Target, the phage gp6-like head-tail connector protein from Bacillus: MLEEVKRYLRIDGDEEDQDIESFINTAKQDLIDAGVNENRLVTDLGKTAIKIIVGSLYDGEESKLSKTLLNIITKLKYCGEAP

Starting antibody Fv, with VH and VL each numbered sequentially: VH: DVQLQESGPSLVKPSQTLSLTCSVTGDSVTSGDWSWIRKFPGNRLEYMGYVTRDGVAFYNPSLKSRISITRDTSKNQYYLDLNSVTTEDTATYYCANFNGYYWGQGTLVTVSA VL: DIVLTQSPATLSVTPGNSVSLSCRASQSVEQLLHWYQQKSHESPRLLIKFATTLMSGIPSRFSGSGSGTDFTLSINSVETEDFGMYFCQQDYVHPFTFGGGTKLEIK

Predicted starting complex, target first:
Amino acid sequence: MLEEVKRYLRIDGDEEDQDIESFINTAKQDLIDAGVNENRLVTDLGKTAIKIIVGSLYDGEESKLSKTLLNIITKLKYCGEAP
Amino acid sequence: DVQLQESGPSLVKPSQTLSLTCSVTGDSVTSGDWSWIRKFPGNRLEYMGYVTRDGVAFYNPSLKSRISITRDTSKNQYYLDLNSVTTEDTATYYCANFNGYYWGQGTLVTVSA
Amino acid sequence: DIVLTQSPATLSVTPGNSVSLSCRASQSVEQLLHWYQQKSHESPRLLIKFATTLMSGIPSRFSGSGSGTDFTLSINSVETEDFGMYFCQQDYVHPFTFGGGTKLEIK
């Protein structure tokens, strides 16, 4: 996951690896706290959600509840079924 | 240390409702997602459905008109109700957490006149 | 519905030999394919999660491979305790489904 996030953020080198891993763990926990089952985090959609959240954390912003992120979270929570 | 245990009748007559209870210990029913799965004679497994920690239930479409999965948070239990049973509903019924880490022992329910 | 097709239906093996069990999905499930063992009169036991992750307490002779639609459970040097039913299961999309199972039996 670390290398995928680094590519997403266009980060070269290893200097920030511990910080990025911490952001990844925070993103996973945010999704779990929002009601996403941990099994969903390994999916392509789950990884996309993690990258979006890490990007916000990396830029020094709060985790954004953008319309895109909320839609992704909904799909993750209900395994593709609409509520 | 999570443990699950099924309870309910072992014999149900056709057209009646099959009602089972899963008692959860070692975790709160509101902290997990909880499933019902059954095994037919001949070793075929069917995922019947589950209830989320938010209390939202999802059912196999083959059972949707007959199945209900509910919970009682004060008793730390969740339930299966299967309406209008036939002999084809004879199976061993399991409760399990959604992720598959914890399973009950299973309970054989026979549907017979 | 995603159909999981397990082959062979029955696999006869002499203890000490190695075997591979196949599970094929009718459409991609990514890595959300899990392997269970079920012995007579027991509940299913999770062996492999996410196609390749060996669960704690499961002997290292078990391994899983594959992603998408084609998955394999391998048992290196089968032991007598390994005989029983093996099921694959997907939880990628509703309804969640099991494969038809492979019976591993003594030759």
């Amino acid at each position: 996951m670390l290398e995928e996030v680094k590519r997403y953020l266009r980060i070269d080198g290893d200097e920030e690896d511990q910080d990025i891993e911490s952001f990844i763990n925070t993103a996973k926990q945010d999704l779990i706290d929002a009601g996403v089952n941990e099994n969903r985090l390994v999916t392509d959609l789950g990884k996309t959600a993690i990258k979006i959240i890490v990007g916000s954390l990396y830029d020094g912003e709060e985790s954004k509840l953008s319309k895109t992120l909320l839609n992704i979270i909904t799909k993750l929570k209900y395994c593709g079924e609409a509520p | 240390d999570v443990q699950l245990q099924e309870s309910g009748p072992s014999l149900v007559k056709p057209s009646q409702t099959l009602s089972l209870t899963c008692s959860v210990t070692g975790d709160s029913v509101t902290s997990g997602d909880w499933s019902w799965i059954r095994k037919f004679p001949g070793n075929r497994l069917e995922y019947m459905g589950y209830v989320t920690r938010d209390g939202v239930a999802f059912y196999n479409p083959s059972l949707k008109s007959r199945i209900s999965i509910t919970r009682d948070t004060s008793k730390n239990q969740y339930y299966l109700d299967l309406n209008s049973v036939t002999t084809e509903d004879t199976a061993t019924y399991y409760c399990a957490n959604f992720n598959g880490y914890y399973w009950g022992q299973g309970t054989l329910v026979t549907v017979s006149a | 519905d995603i159909v999981l097709t397990q082959s062979p239906a029955t696999l006869s093996v002499t203890p000490g030999n190695s075997v591979s069990l196949s599970c094929r999905a009718s459409q991609s499930v990514e890595q959300l394919l899990h392997w269970y063992q079920q012995k007579s009169h027991e509940s299913p036991r999770l062996l492999i999660k996410f196609a390749t992750t060996l669960m704690s307490g499961i002997p290292s002779r078990f391994s899983g491979s594959g992603s998408g639609t084609d998955f394999t459970l391998s048992i290196n040097s089968v032991e007598t305790e390994d005989f029983g039913m093996y099921f694959c299961q997907q939880d990628y999309v509703h309804p969640f489904t099991f494969g038809g199972g492979t019976k591993l039996e003594i030759k």

Every structure and effect described here comes from computational prediction, not from measurement.

## Mutant 1: VH D33K

VH D33K, in CDR-H1, is predicted to diminish binding. Asp33 hydrogen-bonds to target Asn37, whereas lysine forms a salt bridge with target Glu38. The pose shifts and VH Arg53 also pairs with Glu38, but VH Asn99 and Tyr101 lose their hydrogen bonds to this patch. The new charge pairs apparently do not make up for that.

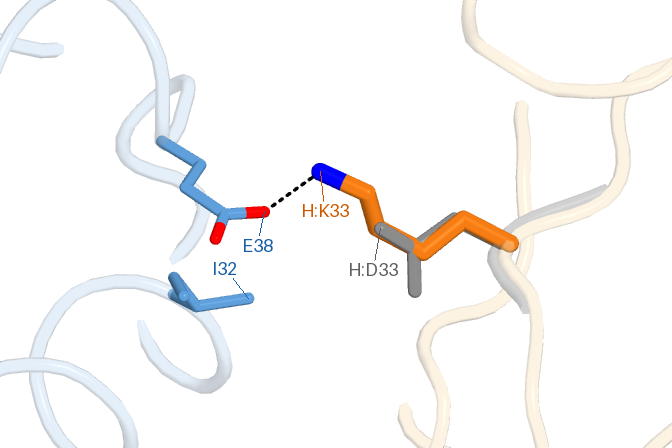
VH D33K near target Ile32 and Glu38, with the old binder laid onto the new pose (old side chain gray, new orange, target residues blue). In every panel, a dashed line is a polar contact in that particular model; the description keeps to bonds found in a majority of the models.

## Mutant 2: VH N99T/VL L32I

Together, VH N99T/VL L32I are expected to reduce affinity sharply. In the incumbent, Asn99 of CDR-H3 hydrogen-bonds to target Asn37 and Glu38, and Leu32 of CDR-L1 rests against target Thr43. Both replacements add branching next to the backbone, but the mutant cannot be placed reliably, so the cause is unclear.

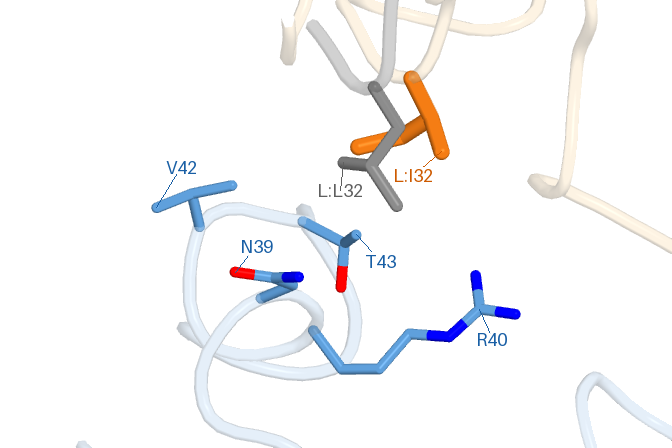
VL L32I beside target Asn39, Arg40, Val42 and Thr43.

## Mutant 3: VH Y50V

VH Y50V, in CDR-H2, is predicted to be neutral. Tyr50 only grazes target Cys79, and valine makes no consistent contact. VH Arg53 gains packing on target Gly35 while VH Tyr101 loses its bond to target Glu38. The ring seems to contribute little.

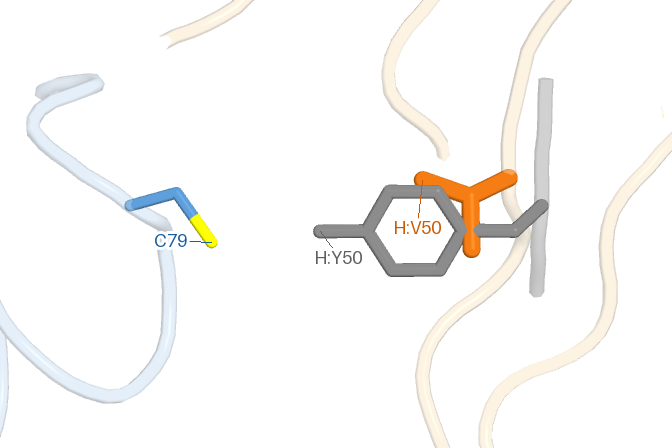
VH Y50V near target Cys79.

## Mutant 4: VH A57T

Predicted binding is essentially unchanged by VH A57T. Neither side chain at this CDR-H2 position consistently reaches the target, so the added hydroxyl presumably has no partner there.

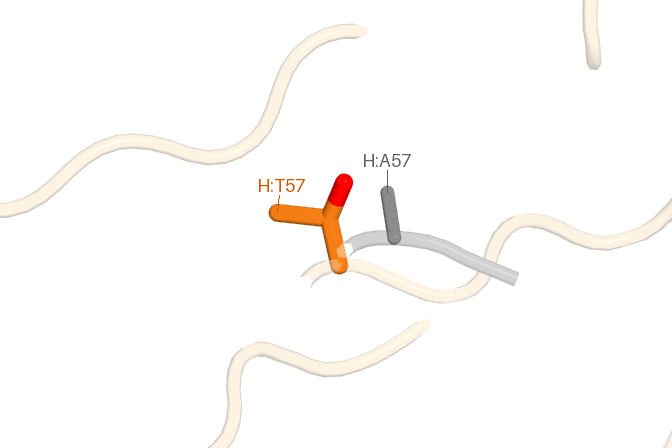
VH A57T, with no target residue close enough to draw.

## Mutant 5: VL E30V/Y92N

VL E30V/Y92N is predicted to be strongly deleterious. Glu30 of CDR-L1 lies against target Thr43 and Asp44 and hydrogen-bonds to the Asp44 backbone, despite their like charges. The backbone of Tyr92, in CDR-L3, bonds to target Arg40. Valine removes the charge repulsion but also the side-chain hydrogen bonding. No dependable pose emerges, and neither replacement can be blamed individually.

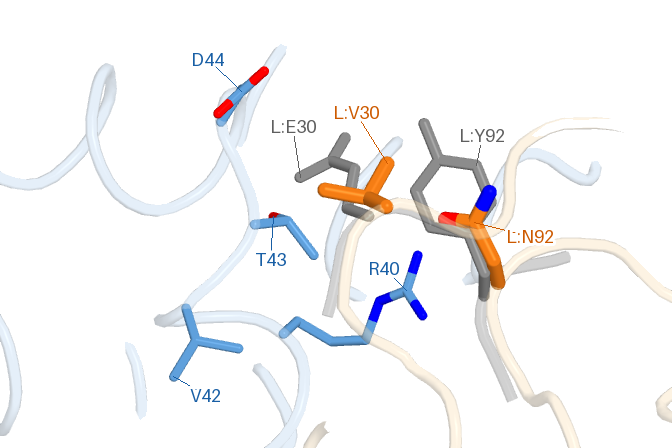
VL E30V/Y92N laid onto the earlier pose, with target Arg40, Val42, Thr43 and Asp44.

## Mutant 6: VH F58R

VH F58R, in CDR-H2, has little predicted effect. Phe58 packs against target Tyr78 and Glu81. Arginine keeps the Tyr78 contact, bonds to its backbone and reaches target Pro83. VL His94 exchanges packing on Glu81 for a backbone bond with target Cys79. The two arrangements appear comparable.

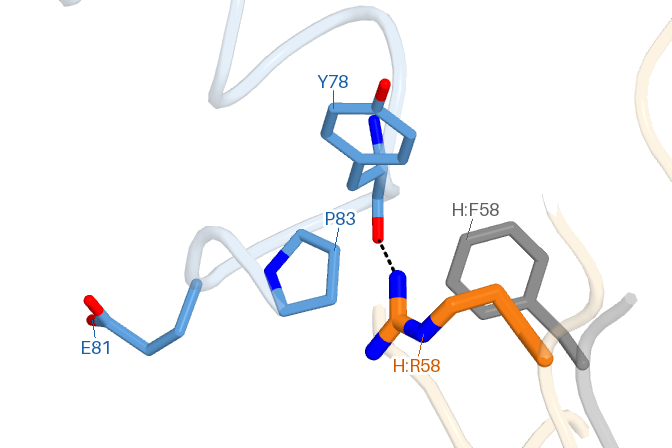
VH F58R with target Tyr78, Glu81 and Pro83.

## Mutant 7: VL A51G

VL A51G, in CDR-L2, is expected to enhance affinity, and this mutant becomes the incumbent. Neither residue has a steady target contact, and the one gain is distant, between VH Val56 and target Pro83. Glycine might let the loop settle differently, but the contacts do not explain the result.

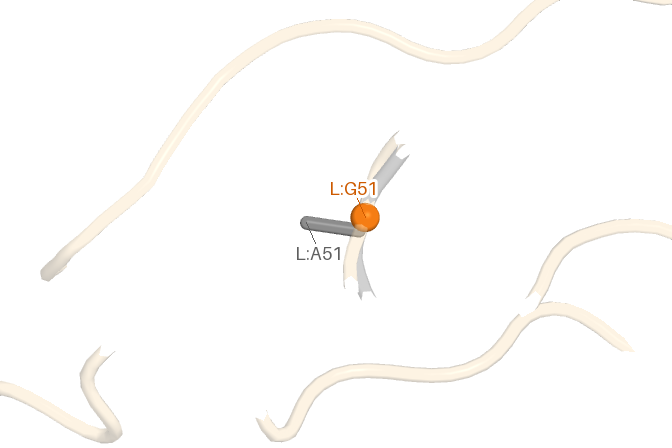
VL A51G, with no target residue within drawing range.

## Mutant 8: VL H94N

VL H94N, in CDR-L3, is predicted to be neutral. In the current incumbent, His94 sits against target Cys79. Asparagine instead packs on target Glu81 and hydrogen-bonds to it, apparently an even trade.

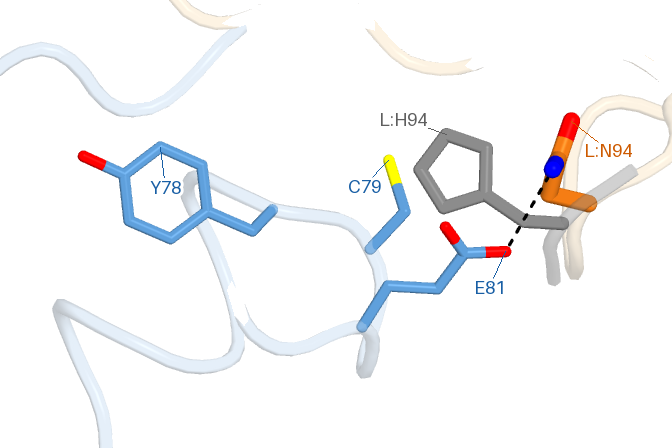
VL H94N with target Tyr78, Cys79 and Glu81.

## Mutant 9: VH N99T

On its own, VH N99T leaves expected affinity about the same. Asn99 now hydrogen-bonds to target Asn37 and Asn39, while threonine simply packs on target Glu38. VL Leu32 gains contact with Asn39, and a few contacts elsewhere lapse. This tolerance points to VL L32I, or the combination, as the problem in mutant 2, although that mutant lacked VL A51G.

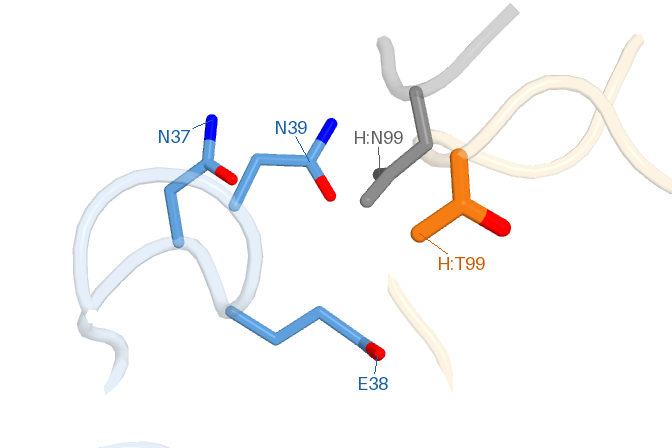
VH N99T with target Asn37, Glu38 and Asn39.

## Mutant 10: VL K49H

The framework replacement VL K49H is predicted to be deleterious. Lysine and histidine both only brush target Asn39. The losses occur elsewhere: VH Val56 leaves target Tyr78 and Pro83, and VH Asn99 loses its bond to target Asn37. The effect may therefore be indirect.

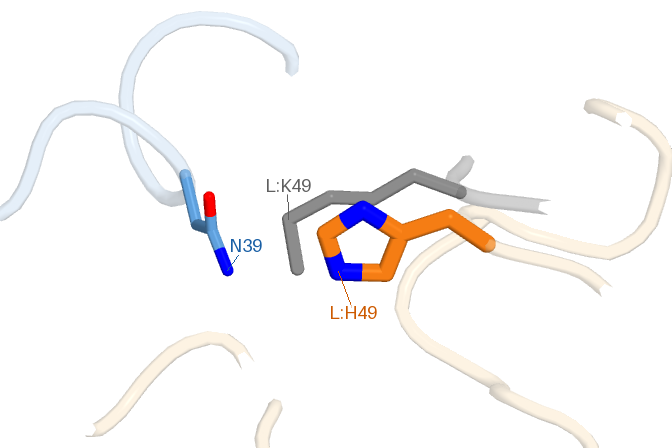
VL K49H near target Asn39.

## Mutant 11: VL H34L

No real change in binding is predicted for VL H34L, in CDR-L1. His34 has marginal contact with target Asn39, and leucine has no steady contact. VH Phe98 replaces VL His94 against target Cys79, and Asn39 gains packing from VL Leu32 while losing its bond to VH Asn99. These changes seem to cancel.

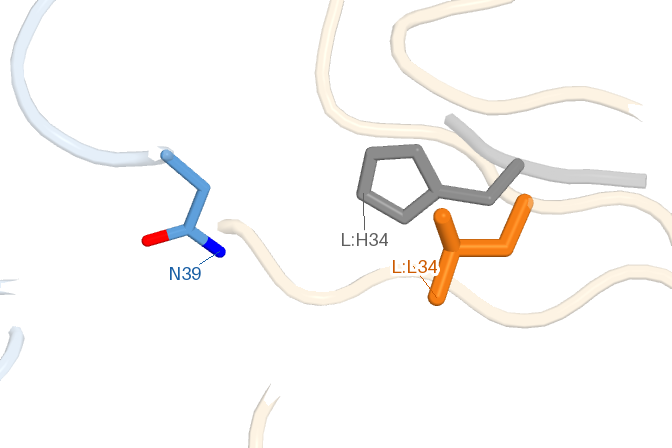
VL H34L near target Asn39.

## Mutant 12: VL Y92K

VL Y92K is predicted to be neutral. The backbone bond from Tyr92 to target Arg40 gives way to glancing contacts with Arg40 and target Cys79, and VL Glu30 loses its packing. Gains elsewhere, including a bond from VL His94 to target Glu81, may compensate. Tyrosine itself thus appears dispensable.

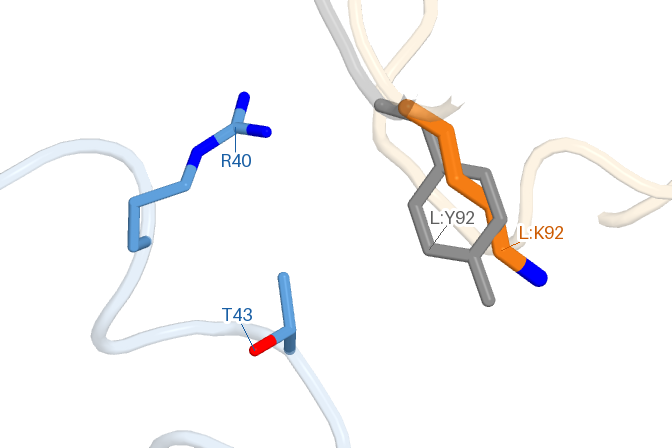
VL Y92K with target Arg40 and Thr43.

## Mutant 13: VH T52L

VH T52L, in CDR-H2, is predicted to boost binding and joins VL A51G in the incumbent. Thr52 scarcely reaches target Lys77, whereas leucine packs against target Tyr78 at the end of a helix. A longer nonpolar side chain plausibly covers that ring better. VH Asn99 also gains packing on target Asn39, while VL His94 leaves target Cys79.

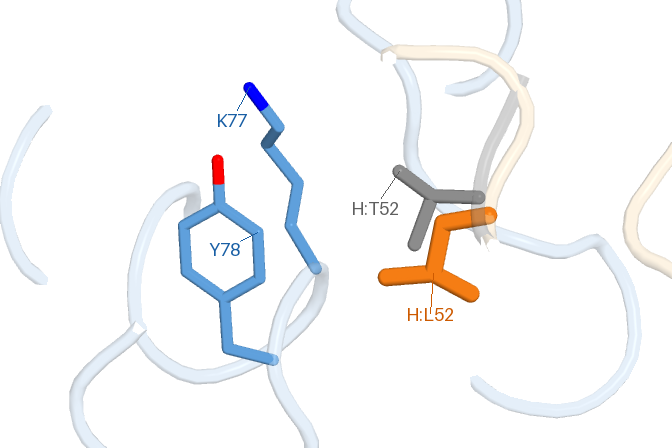
VH T52L with target Lys77 and Tyr78.

## Mutant 14: VH N99P

With VH N99P, affinity is expected to fall. Proline keeps the packing on target Asn39 but not the hydrogen bonds to it and target Asn37. VL Lys49 also loses its bond to Asn39, though VH Phe98 gains contacts with both asparagines. Since threonine is tolerated without the Asn99 bonds, proline's rigid backbone or missing NH is the likelier cause.

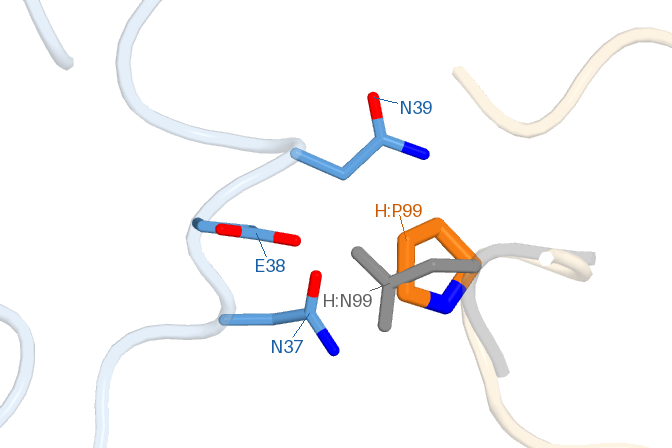
VH N99P with target Asn37, Glu38 and Asn39.

## Mutant 15: VL D91E

VL D91E, in CDR-L3, is predicted to diminish binding greatly. Like aspartate, glutamate hydrogen-bonds to target Asn39 and, through its backbone, to target Arg40, and it adds packing on Asn39. However, the bonds from VL Lys49 to Asn39 and from VH Tyr101 to target Glu38 disappear. The extra methylene may crowd this polar cluster, though the contacts only partly explain so large a drop.

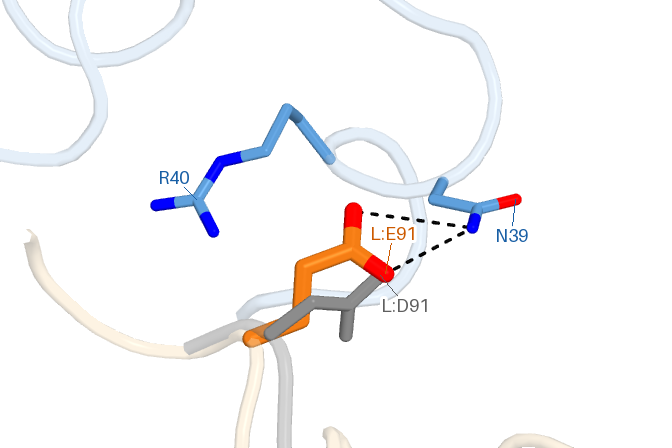
VL D91E with target Asn39 and Arg40.

## Mutant 16: VH F58L/F98Y

VH F58L/F98Y is predicted to be beneficial, and both replacements enter the incumbent. Leu58 packs on target Tyr78 and Glu81, and Tyr98 of CDR-H3 on target Asn37, just as the phenylalanines do. The only new contact is VH Arg53 against target Gly35. A subtly better fit is possible, but neither replacement can be credited alone.

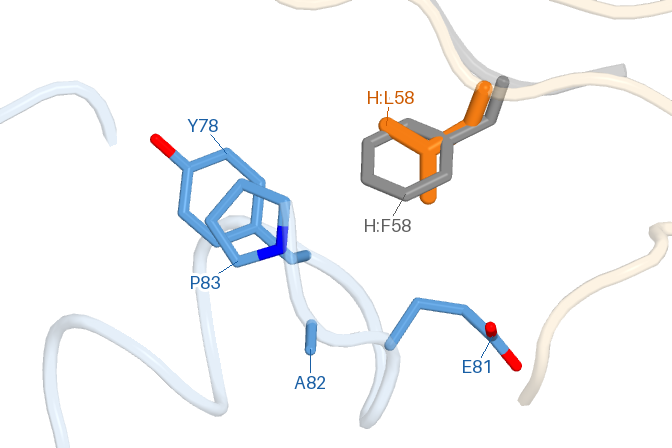
VH F58L with target Tyr78, Glu81, Ala82 and Pro83.

## Mutant 17: VL F50S

VL F50S, in CDR-L2, is expected to reduce affinity. Phe50 covers target Asn39 and Val42, while serine hardly reaches Asn39. VL Leu32 and Lys49 gain packing on target Arg40 and Asn39, respectively, but apparently cannot replace the ring's broad nonpolar surface. VH Arg53 also leaves target Gly35.

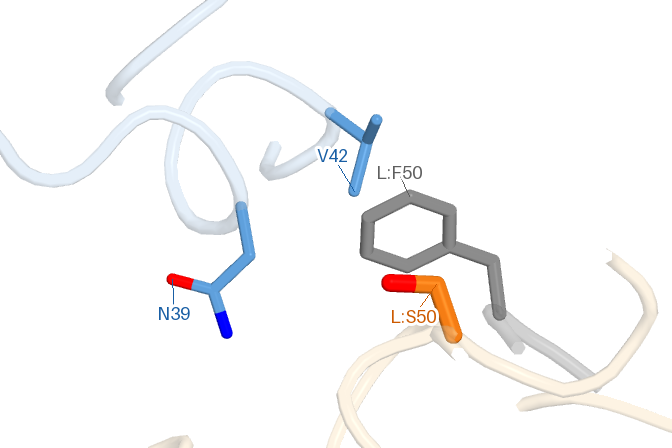
VL F50S with target Asn39 and Val42.

## What the predictions favor

The best design is mutant 16, carrying VH T52L/F58L/F98Y and VL A51G, and it is predicted to bind far better than the starting Fv: VH: DVQLQESGPSLVKPSQTLSLTCSVTGDSVTSGDWSWIRKFPGNRLEYMGYVLRDGVALYNPSLKSRISITRDTSKNQYYLDLNSVTTEDTATYYCANYNGYYWGQGTLVTVSA VL: DIVLTQSPATLSVTPGNSVSLSCRASQSVEQLLHWYQQKSHESPRLLIKFGTTLMSGIPSRFSGSGSGTDFTLSINSVETEDFGMYFCQQDYVHPFTFGGGTKLEIK

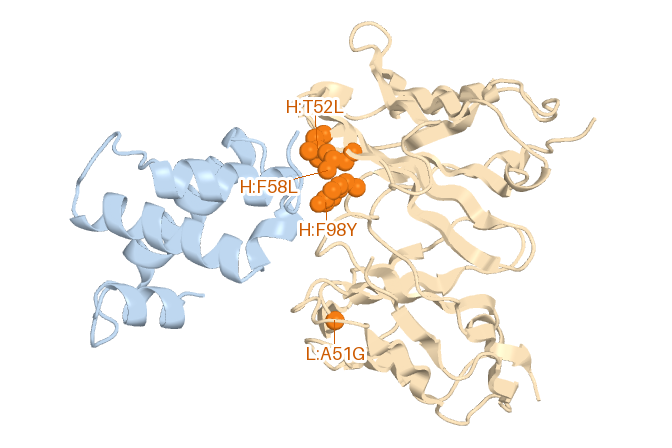
The final complex, with the target pale blue, the binder pale orange and side chains that differ from the start shown as orange spheres.

At target Asn37 to Arg40, the predictions favor a closely fitted polar network: VH Asp33 and Asn99 bond to Asn37, while VH Asn99, VL Lys49 and the short acid VL Asp91 surround Asn39. Next to this, target Val42 and Thr43 suit nonpolar cover from VL Phe50 and Leu32, with VL Glu30 bonding to the target Asp44 backbone.

Around target Tyr78, the favored side chains are aliphatic, namely VH Leu52, Val56 and Leu58, with VH Asp54 forming a salt bridge to target Lys77. Glycine is preferred at VL 51 and an aromatic ring is retained at VH 98. VH 50 and 57 and VL 34, 92 and 94 tolerate the single replacements tried.

The predictions argue against reversing the charge at VH 33, placing proline at VH 99, lengthening VL Asp91, shrinking VL Phe50 or putting histidine at VL 49. VL L32I and E30V also warrant caution, although each appears only in a double mutant.